Biochemist: The target is a GIY-YIG domain-containing protein from Candidatus Marinimicrobia: MKQGVVYILECSNGSFYTGVTNNLEERLNLHQRGLASKFTAGHRPVKLVWNSDEMNIDDTILLEKQIKGWRGEKKLALINEEYEKLPELARRYSFKNLNLSS

The starting antibody Fv, numbered sequentially along its heavy (HC) and light (LC) chains, is: VH: EVQLVESGAEVKKPGASVKVSCKASGYSSTNRSIHWVRQAPGQRLEWMGWIRGYDDKTKYSQKFQDRVTITRDTSASTAYMELSSLRSEDTAIYYCARVGLVFDPSEGILLPLGFAYWGQGTLVTVSS VL: QSALTQPASVSGSPGQSITISCTGTSSDVGRYLFLSWFQQHPGKAPKLMLYDVSKRASGVSSRFSGSKSGNTASLTISGLQAEDEADYYCSSPLGDSTYVFGGGTKLTVL

Structure prediction before any mutation:
Amino acid sequence: MKQGVVYILECSNGSFYTGVTNNLEERLNLHQRGLASKFTAGHRPVKLVWNSDEMNIDDTILLEKQIKGWRGEKKLALINEEYEKLPELARRYSFKNLNLSS
Amino acid sequence: EVQLVESGAEVKKPGASVKVSCKASGYSSTNRSIHWVRQAPGQRLEWMGWIRGYDDKTKYSQKFQDRVTITRDTSASTAYMELSSLRSEDTAIYYCARVGLVFDPSEGILLPLGFAYWGQGTLVTVSS
Amino acid sequence: QSALTQPASVSGSPGQSITISCTGTSSDVGRYLFLSWFQQHPGKAPKLMLYDVSKRASGVSSRFSGSKSGNTASLTISGLQAEDEADYYCSSPLGDSTYVFGGGTKLTVL
């Protein structure tokens, strides 16, 4: 029913900020003006580098919690759409499990 | 919410080039990758290449790499596919498409959806 | 060289079930964990039906199901209806951010 997105900002110090919103354009404007988060206010300008598709708002909370805890290199793998580098998906690609006989 | 809108149909002569545009709208229009897929009449879908939203890195299928160029104008949320040295066998519908992502709450992971979003297609006709 | 092979056509009567296969070549079996299926009606863009082998896209009927065994993924359509008559494609990422499509299968509902 209610929809939202999870988003990632790249801050001026090279760090990543993860947030949720139901209005991404408005939220970005607040971040650039230093009115959204003390963390991003101190590291402006910020750049939107990733956002999810619209999804159930309750699920955005769960996903944001996960991404927020990720190390920078894992966030970057998501941003670059390098899904094979995400550990929870990499186990599905494992060549050890295929027992390649060729 | 996510929409991909392509430029109109084109008629070209052999040896010419065509440039098809794909404008994205919705929350993720400015930072996500765009793929290009073509389909000649009665033929299979063929993946041509993509441009990555974060850094504009491109990859092309080997079949098209010598003739295709994919670019992006981030200020206009628009990707372009240019195919040069056109031949009659390049007559096809050209689609832009985008890989979707879904959060699966039962597994607690993000899953790629495959090409969840497609443009309406652009017919390019190459004839003498 | 990875390729996805589908039968050129399948047919069935209203109410029956049919299965469309998508067979990978050589050692690509693991990559089919993200295998997708598309339905395409004439003059329309493809529509995503299944992703990750067996998961239904939003709004897709439970009559559509998917599975994988060995190098072969399968799309099964139960309770065939006239509107299911279309072309069906499988697709898979190749692990380097590139993609391949199967040759497509024309489904005829008799």

Structural biologist: All structures and binding outcomes here are computed, not measured.

Biochemist: The first variant combines HC p.Tyr54Phe and HC p.Phe103Leu. In CDR-H2, Tyr54 hydrogen-bonds to target Glu10 and rests against Val49, Leu76 and Ile79. In CDR-H3, Phe103 covers target Met55, Asp59, Leu62 and Leu63. What happens?

Structural biologist: Predicted binding is about the same, so the starting sequence remains the working design. Phe54 loses target Glu10 and Leu76, while Leu103 keeps only Asp59 and Leu63. Both side chains are still hydrophobic, which may cushion the losses.

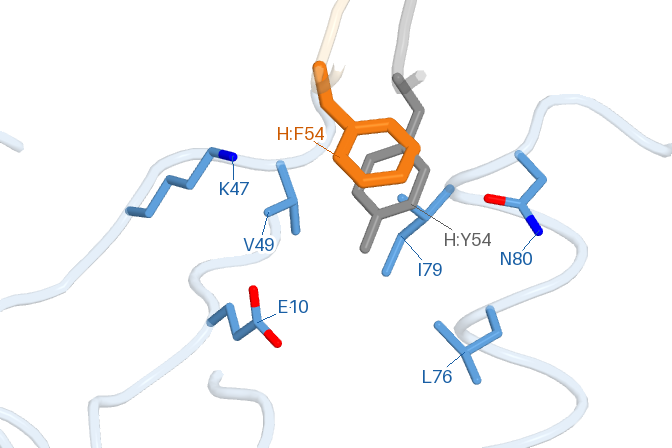
HC p.Tyr54Phe near target Glu10, Val49, Leu76 and Ile79, with the old side chain gray, the new one orange and target residues blue. These views use one predicted model apiece and draw its polar contacts as dashes; only those that persist from model to model count as bonds in the text.

Biochemist: What about HC p.Ser28Phe with LC p.Asp52Val? Ser28, in CDR-H1, grazes target Asn51 and Asp53; Asp52, in CDR-L2, forms a salt bridge with target Arg92.

Structural biologist: The model finds this variant about as likely to bind, and it is set aside. Phe28 settles against target Leu24, Glu25, Leu28 and Leu48, Val52 meets target Leu98, and new contacts form around target Tyr93. These gains may offset the lost salt bridge.

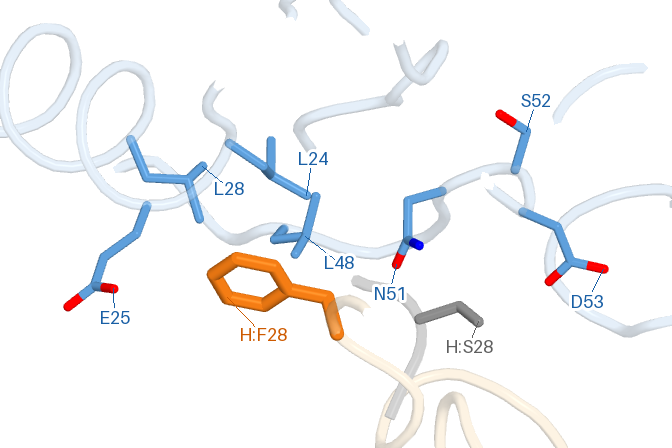
HC p.Ser28Phe with target Leu24, Glu25, Leu28 and Leu48.

Biochemist: And LC p.Gly30Asn, in CDR-L1, where the glycine has no lasting contact with the target?

Structural biologist: Predicted binding hardly moves. Asparagine finds no steady partner either, so its amide probably adds nothing. The glycine stays.

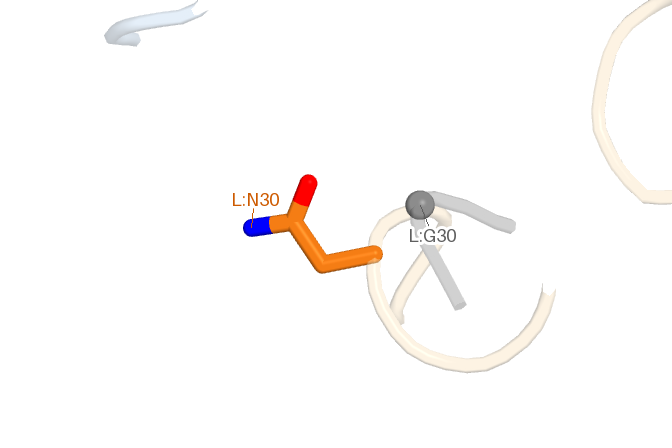
LC p.Gly30Asn, with the old binder overlaid on the new pose and no target residue close enough to draw.

Biochemist: HC p.Arg52Tyr replaces a CDR-H2 arginine that lies against target Asn80 and pairs with Glu82. How does it fare?

Structural biologist: It is predicted to bind more weakly and is dropped. Tyrosine keeps the Asn80 contact but has no charge for Glu82. That loss need not be the cause, since a broad, rigid ring may simply fit this polar spot poorly.

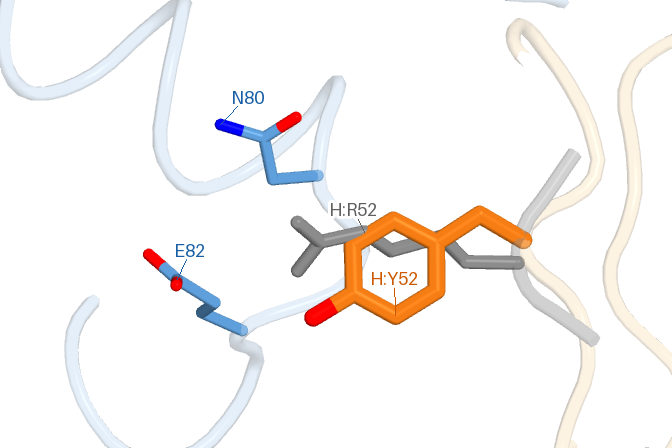
HC p.Arg52Tyr beside target Asn80 and Glu82.

Biochemist: What does HC p.Arg52Ala do to that same arginine by target Asn80 and Glu82?

Structural biologist: It leaves predicted binding roughly level, and the arginine is retained. Alanine still touches target Asn80. HC Ser33 loses a hydrogen bond to target Glu81, but HC Arg32 gains a salt bridge there. The Glu82 pairing thus looks dispensable, pointing to bulk or shape as tyrosine's problem.

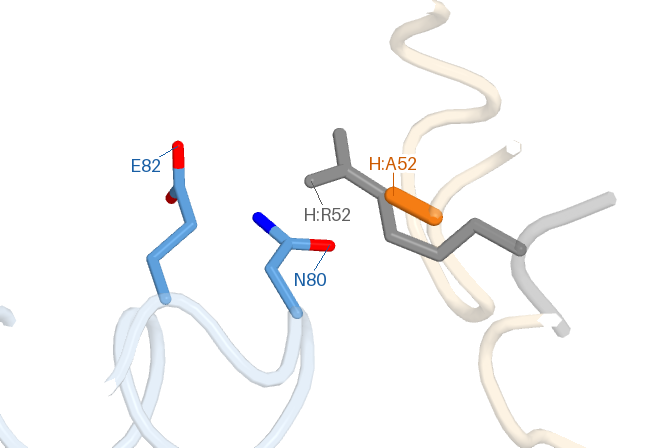
HC p.Arg52Ala beside target Asn80 and Glu82.

Biochemist: In CDR-L1, Leu33 only brushes target Arg92 and Tyr93. What follows from LC p.Leu33Ser?

Structural biologist: No real change in predicted binding, so the leucine remains. Serine makes no steady contact, and the heavy chain loses a little packing at target Val49 and Leu76. The leucine apparently contributes little in this design.

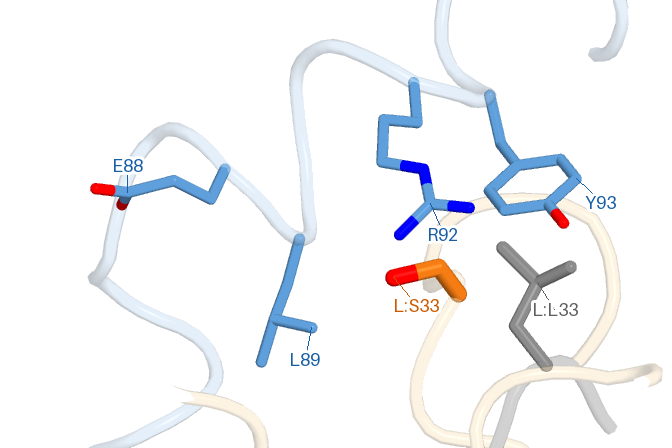
LC p.Leu33Ser near target Glu88, Leu89, Arg92 and Tyr93.

Biochemist: Next is HC p.Tyr27Asn, in CDR-H1. The ring sits against target Val5, Leu24 and Glu54, and its backbone hydrogen-bonds to target Asn51.

Structural biologist: By the model, binding is about equally likely, and the swap is not kept. Asparagine gives up the hydrophobic contacts but hydrogen-bonds to target Glu54, while the HC Ser28 backbone takes over at target Asn51. Polar bonding seems to substitute for packing.

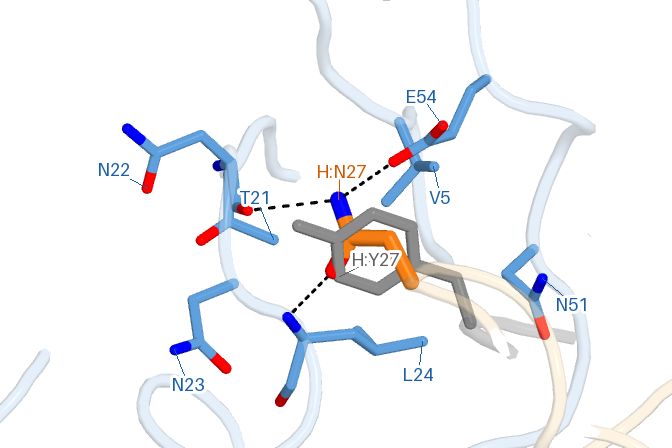
HC p.Tyr27Asn among target Val5, Leu24, Asn51 and Glu54.

Biochemist: How about LC p.Gly95Pro, at a CDR-L3 glycine that just reaches target Glu84?

Structural biologist: Predicted binding holds steady, and the working design stands. Proline, which restricts the backbone, only skims Glu84 too. The pose shifts and HC Glu107 loses its salt bridge to target Arg92, suggesting that this pairing is not essential.

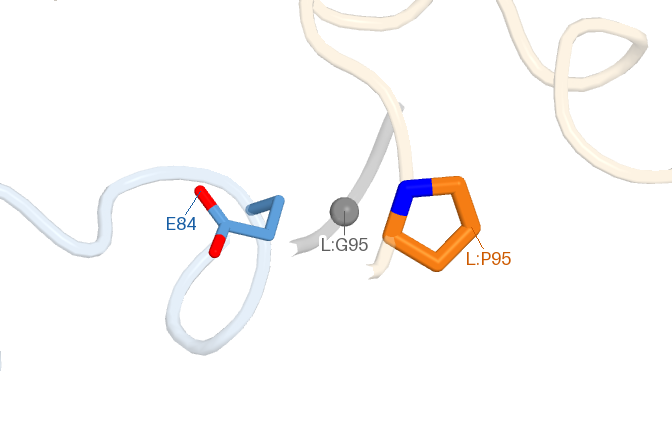
LC p.Gly95Pro near target Glu84, with the old binder overlaid on the new pose.

Biochemist: Now HC p.Tyr54Phe comes with LC p.Ser97Gly. Tyr54 bonds to target Glu10 beside Val49, Leu76 and Ile79; Ser97, in CDR-L3, lightly touches target Glu81.

Structural biologist: This pair is less likely to bind, by the model, and is discarded. Phe54 again loses target Glu10 and Leu76, and Gly97 has no stable contact. The same Phe54 was tolerated with a different partner, so a looser CDR-L3 or the combination may be responsible. Neither swap is isolated.

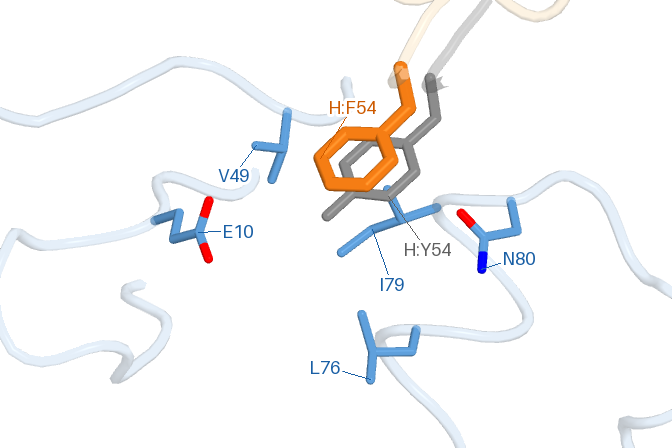
HC p.Tyr54Phe with target Glu10, Val49, Leu76, Ile79 and Asn80.

Biochemist: What of HC p.Ser28Gly with LC p.Tyr99Ser? Ser28 grazes target Asn51 and Asp53, while Tyr99, in CDR-L3, has no regular target contact.

Structural biologist: The variant is predicted to bind more tightly, and both swaps enter the working design. The Gly28 backbone hydrogen-bonds to target Asn51; Ser99 stays out of contact. Glycine's flexibility may help the loop approach that target strand, but an indirect effect of Ser99 is also possible.

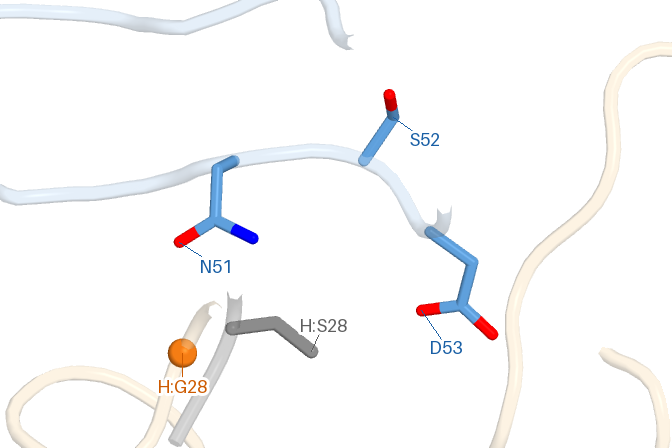
HC p.Ser28Gly beside target Asn51, Ser52 and Asp53.

Biochemist: On that background, what does LC p.Val29Ile do? This CDR-L1 valine has no consistent target contact.

Structural biologist: Very little to predicted binding, so valine stays. Isoleucine also lacks a partner, and its extra carbon presumably goes unused.

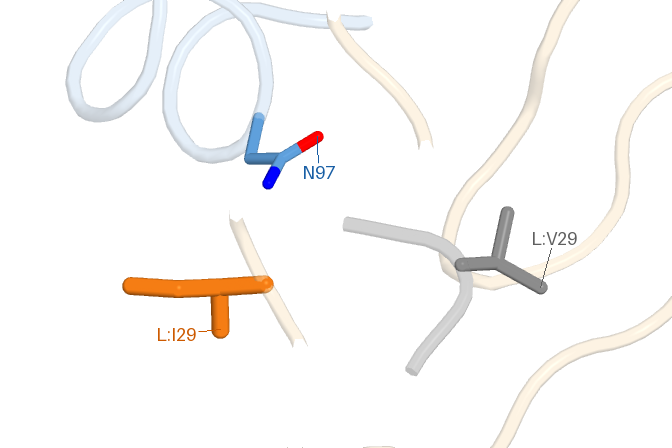
LC p.Val29Ile near target Asn97, with the old binder overlaid on the new pose.

Biochemist: Take HC p.Asn31Val with HC p.Pro105Ala. Asn31, in CDR-H1, contacts target Val49 and Trp50 and hydrogen-bonds to Asn51. Pro105, in CDR-H3, leans on target Asp59.

Structural biologist: Together they make binding more likely, by the model, and both are carried forward. Val31 forfeits the hydrogen bond but lies along target Leu48, Val49 and Trp50. Ala105 only skims target Asp59, and HC Leu110 leaves target Leu78. Valine plausibly suits that hydrophobic strand, though removing proline could also relax CDR-H3.

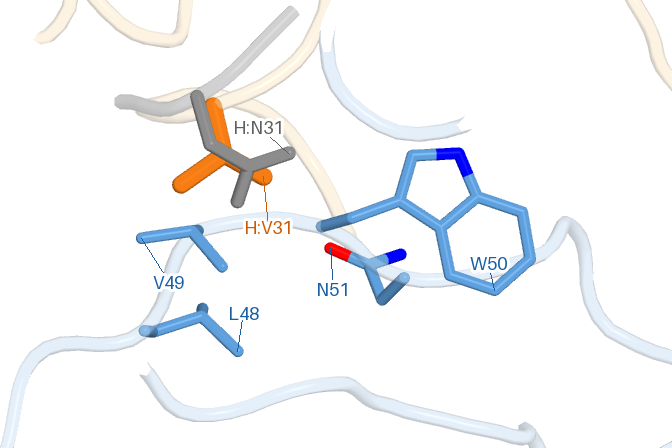
HC p.Asn31Val along target Leu48, Val49, Trp50 and Asn51.

Biochemist: And HC p.Ala105Thr with HC p.Glu107Tyr, both in CDR-H3? Ala105 is at the margin of target Asp59, and Glu107 is salt-bridged to target Arg92.

Structural biologist: Predicted binding is much the same, and neither is adopted. Thr105 remains marginal, while Tyr107 lies against target Arg92, which HC Leu111 no longer touches. An aromatic ring can pair well with arginine and may replace the charge interaction.

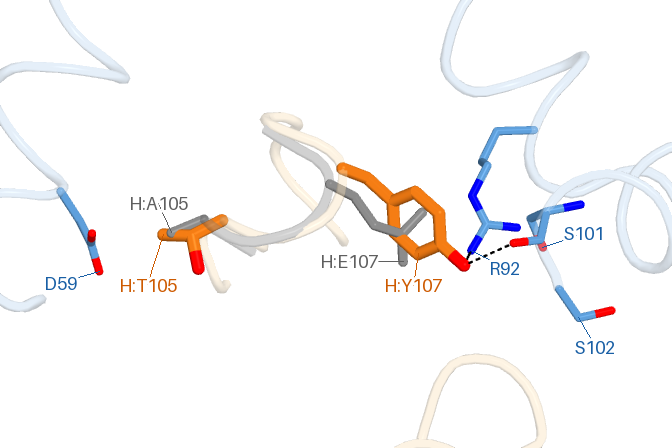
HC p.Glu107Tyr and HC p.Ala105Thr with target Asp59 and Arg92.

Biochemist: LC p.Asp28Tyr changes a CDR-L1 aspartate in faint contact with target Asn99. Does that matter?

Structural biologist: The model sees binding as no more or less likely, so aspartate remains. Tyrosine finds no steady contact, and LC Asn71 leaves target Leu98. Both contacts are probably peripheral.

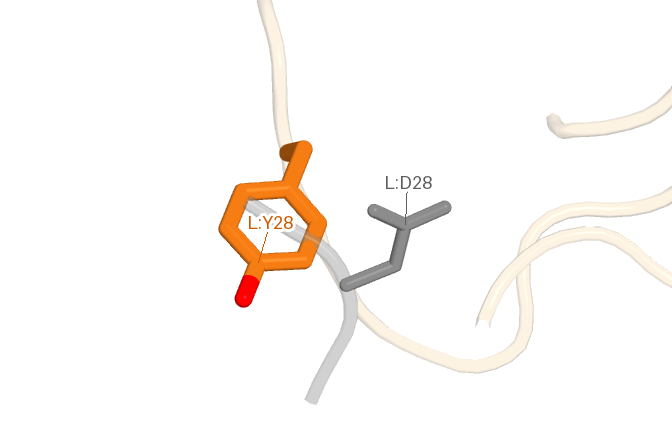
LC p.Asp28Tyr, with the old binder overlaid on the new pose and no target residue close enough to draw.

Biochemist: What about HC p.Phe103Thr with LC p.Phe34Met? Phe103 covers target Met55, Asp59, Leu62 and Leu63; Phe34, in CDR-L1, rests on target Leu89 and Tyr93.

Structural biologist: Weaker binding is predicted, and both phenylalanines stay. Thr103 loses target Leu62, Met34 holds no steady contact, and the pose shifts. Removing both rings may leave these helical surfaces poorly covered. Leucine at HC 103 also lost Leu62 in a variant with no predicted penalty, so that contact alone is an unlikely explanation.

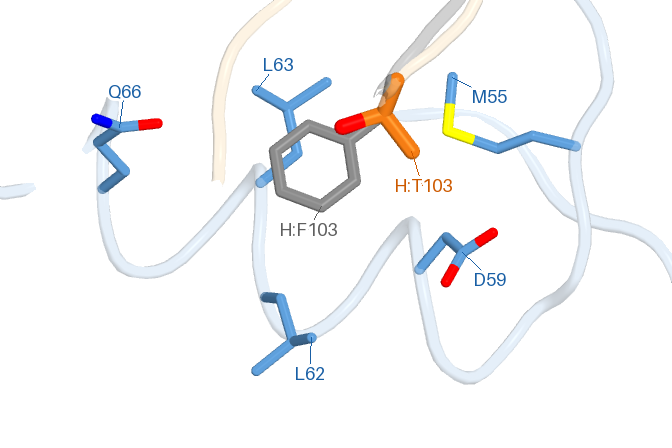
HC p.Phe103Thr with target Met55, Asp59, Leu62 and Leu63.

Biochemist: Consider HC p.Gly108Val with LC p.Leu33Phe. The Gly108 backbone, in CDR-H3, hydrogen-bonds to target Gln66, and Leu33 now sits against target Tyr93.

Structural biologist: The pair is predicted to bind about as tightly and is left behind. Val108 touches Gln66 without the hydrogen bond, Phe33 keeps Tyr93, and HC Ile109 loses target Arg92. The larger side chains seem to exchange contacts without net gain.

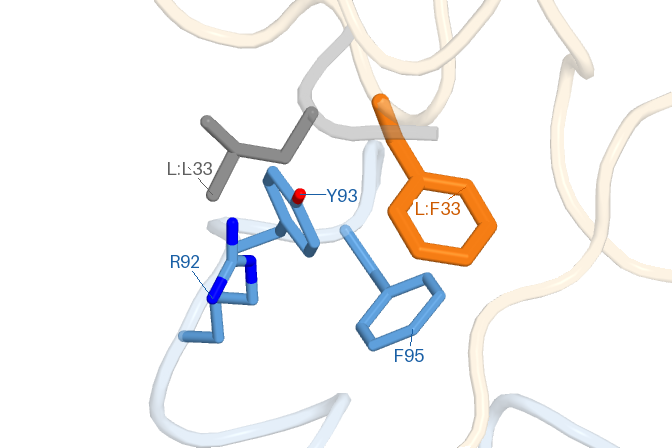
LC p.Leu33Phe near target Arg92, Tyr93 and Phe95.

Biochemist: LC Val29 touches target Phe95 in the current working design. What comes of LC p.Val29Phe?

Structural biologist: Binding is essentially unchanged in the prediction, and valine is retained. The ring makes no lasting target contact, so the Phe95 interaction probably counts for little.

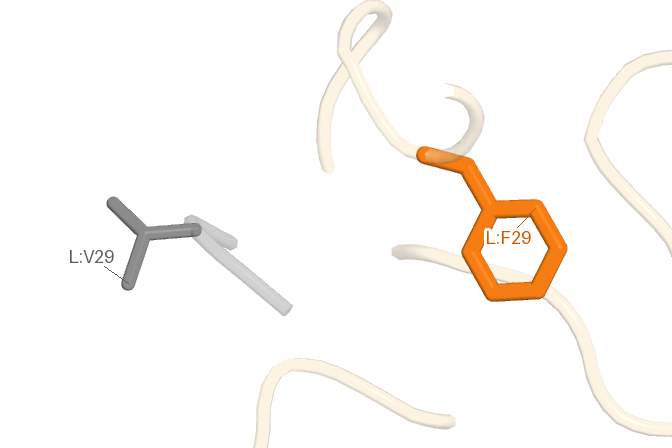
LC p.Val29Phe, with the old binder overlaid on the new pose and no target residue close enough to draw.

Biochemist: And HC p.Ser33Met? This CDR-H1 serine hydrogen-bonds to target Glu81 through both backbone and side chain.

Structural biologist: Tighter binding is predicted, and the swap joins the working design. Methionine keeps the backbone bond and lies along Glu81, probably covering the glutamate's nonpolar stem. LC Tyr32 gains contact with target Tyr93, and LC Ser97 bonds to the target Glu81 backbone. These gains apparently outweigh LC Asp96 approaching the like-charged target Glu84.

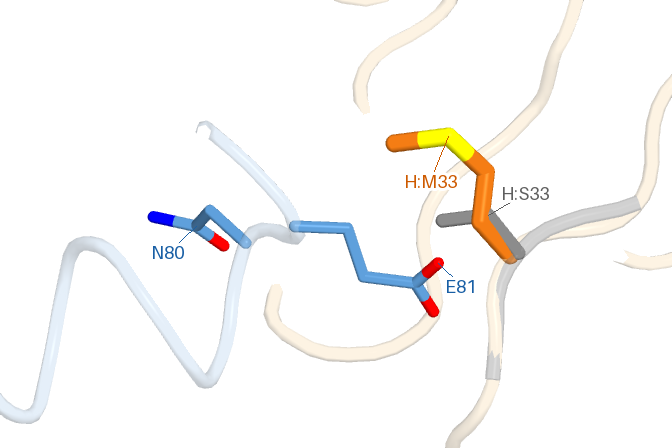
HC p.Ser33Met beside target Asn80 and Glu81.

Biochemist: Which design is best overall?

Structural biologist: That one, carrying HC p.Ser28Gly, p.Asn31Val, p.Ser33Met and p.Pro105Ala, plus LC p.Tyr99Ser. It is predicted to bind far more tightly than the start, with a confidently modelled interface. Its sequence is: VH: EVQLVESGAEVKKPGASVKVSCKASGYGSTVRMIHWVRQAPGQRLEWMGWIRGYDDKTKYSQKFQDRVTITRDTSASTAYMELSSLRSEDTAIYYCARVGLVFDASEGILLPLGFAYWGQGTLVTVSS VL: QSALTQPASVSGSPGQSITISCTGTSSDVGRYLFLSWFQQHPGKAPKLMLYDVSKRASGVSSRFSGSKSGNTASLTISGLQAEDEADYYCSSPLGDSTSVFGGGTKLTVL

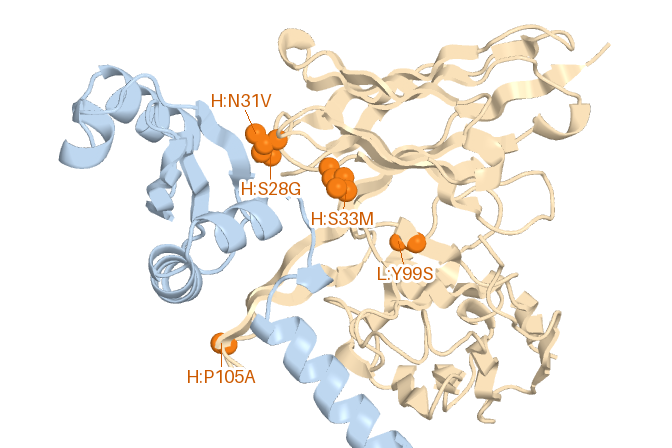
The final complex, with the target pale blue, the binder pale orange and side chains that differ from the start as orange spheres.

Biochemist: So what does this target want from a binder?

Structural biologist: The predictions favor a heavy chain that combines hydrophobic cover with backbone hydrogen bonds. In CDR-H1, that means glycine at 28 by target Asn51, valine at 31 along target Leu48 to Trp50, and methionine at 33 against target Glu81. Only methionine's benefit is isolated. Between them, HC Arg32 pairs with target Asp53 and Glu81.

In CDR-H2, Tyr54 offers a hydroxyl to target Glu10 and a ring to Val49, Leu76 and Ile79. CDR-H3 supplies nonpolar side chains: Leu101 against target Trp50 and Tyr83, and Phe103 and Leu110 around target Leu63. LC Phe34 covers target Leu89.

The predictions argue against tyrosine at HC 52, against replacing HC Phe103 and LC Phe34 together with threonine and methionine, and against combining HC Phe54 with LC Gly97. Individual salt bridges to target Glu82 and Arg92 look replaceable, and larger side chains at LC 28 to 30 bring no predicted gain.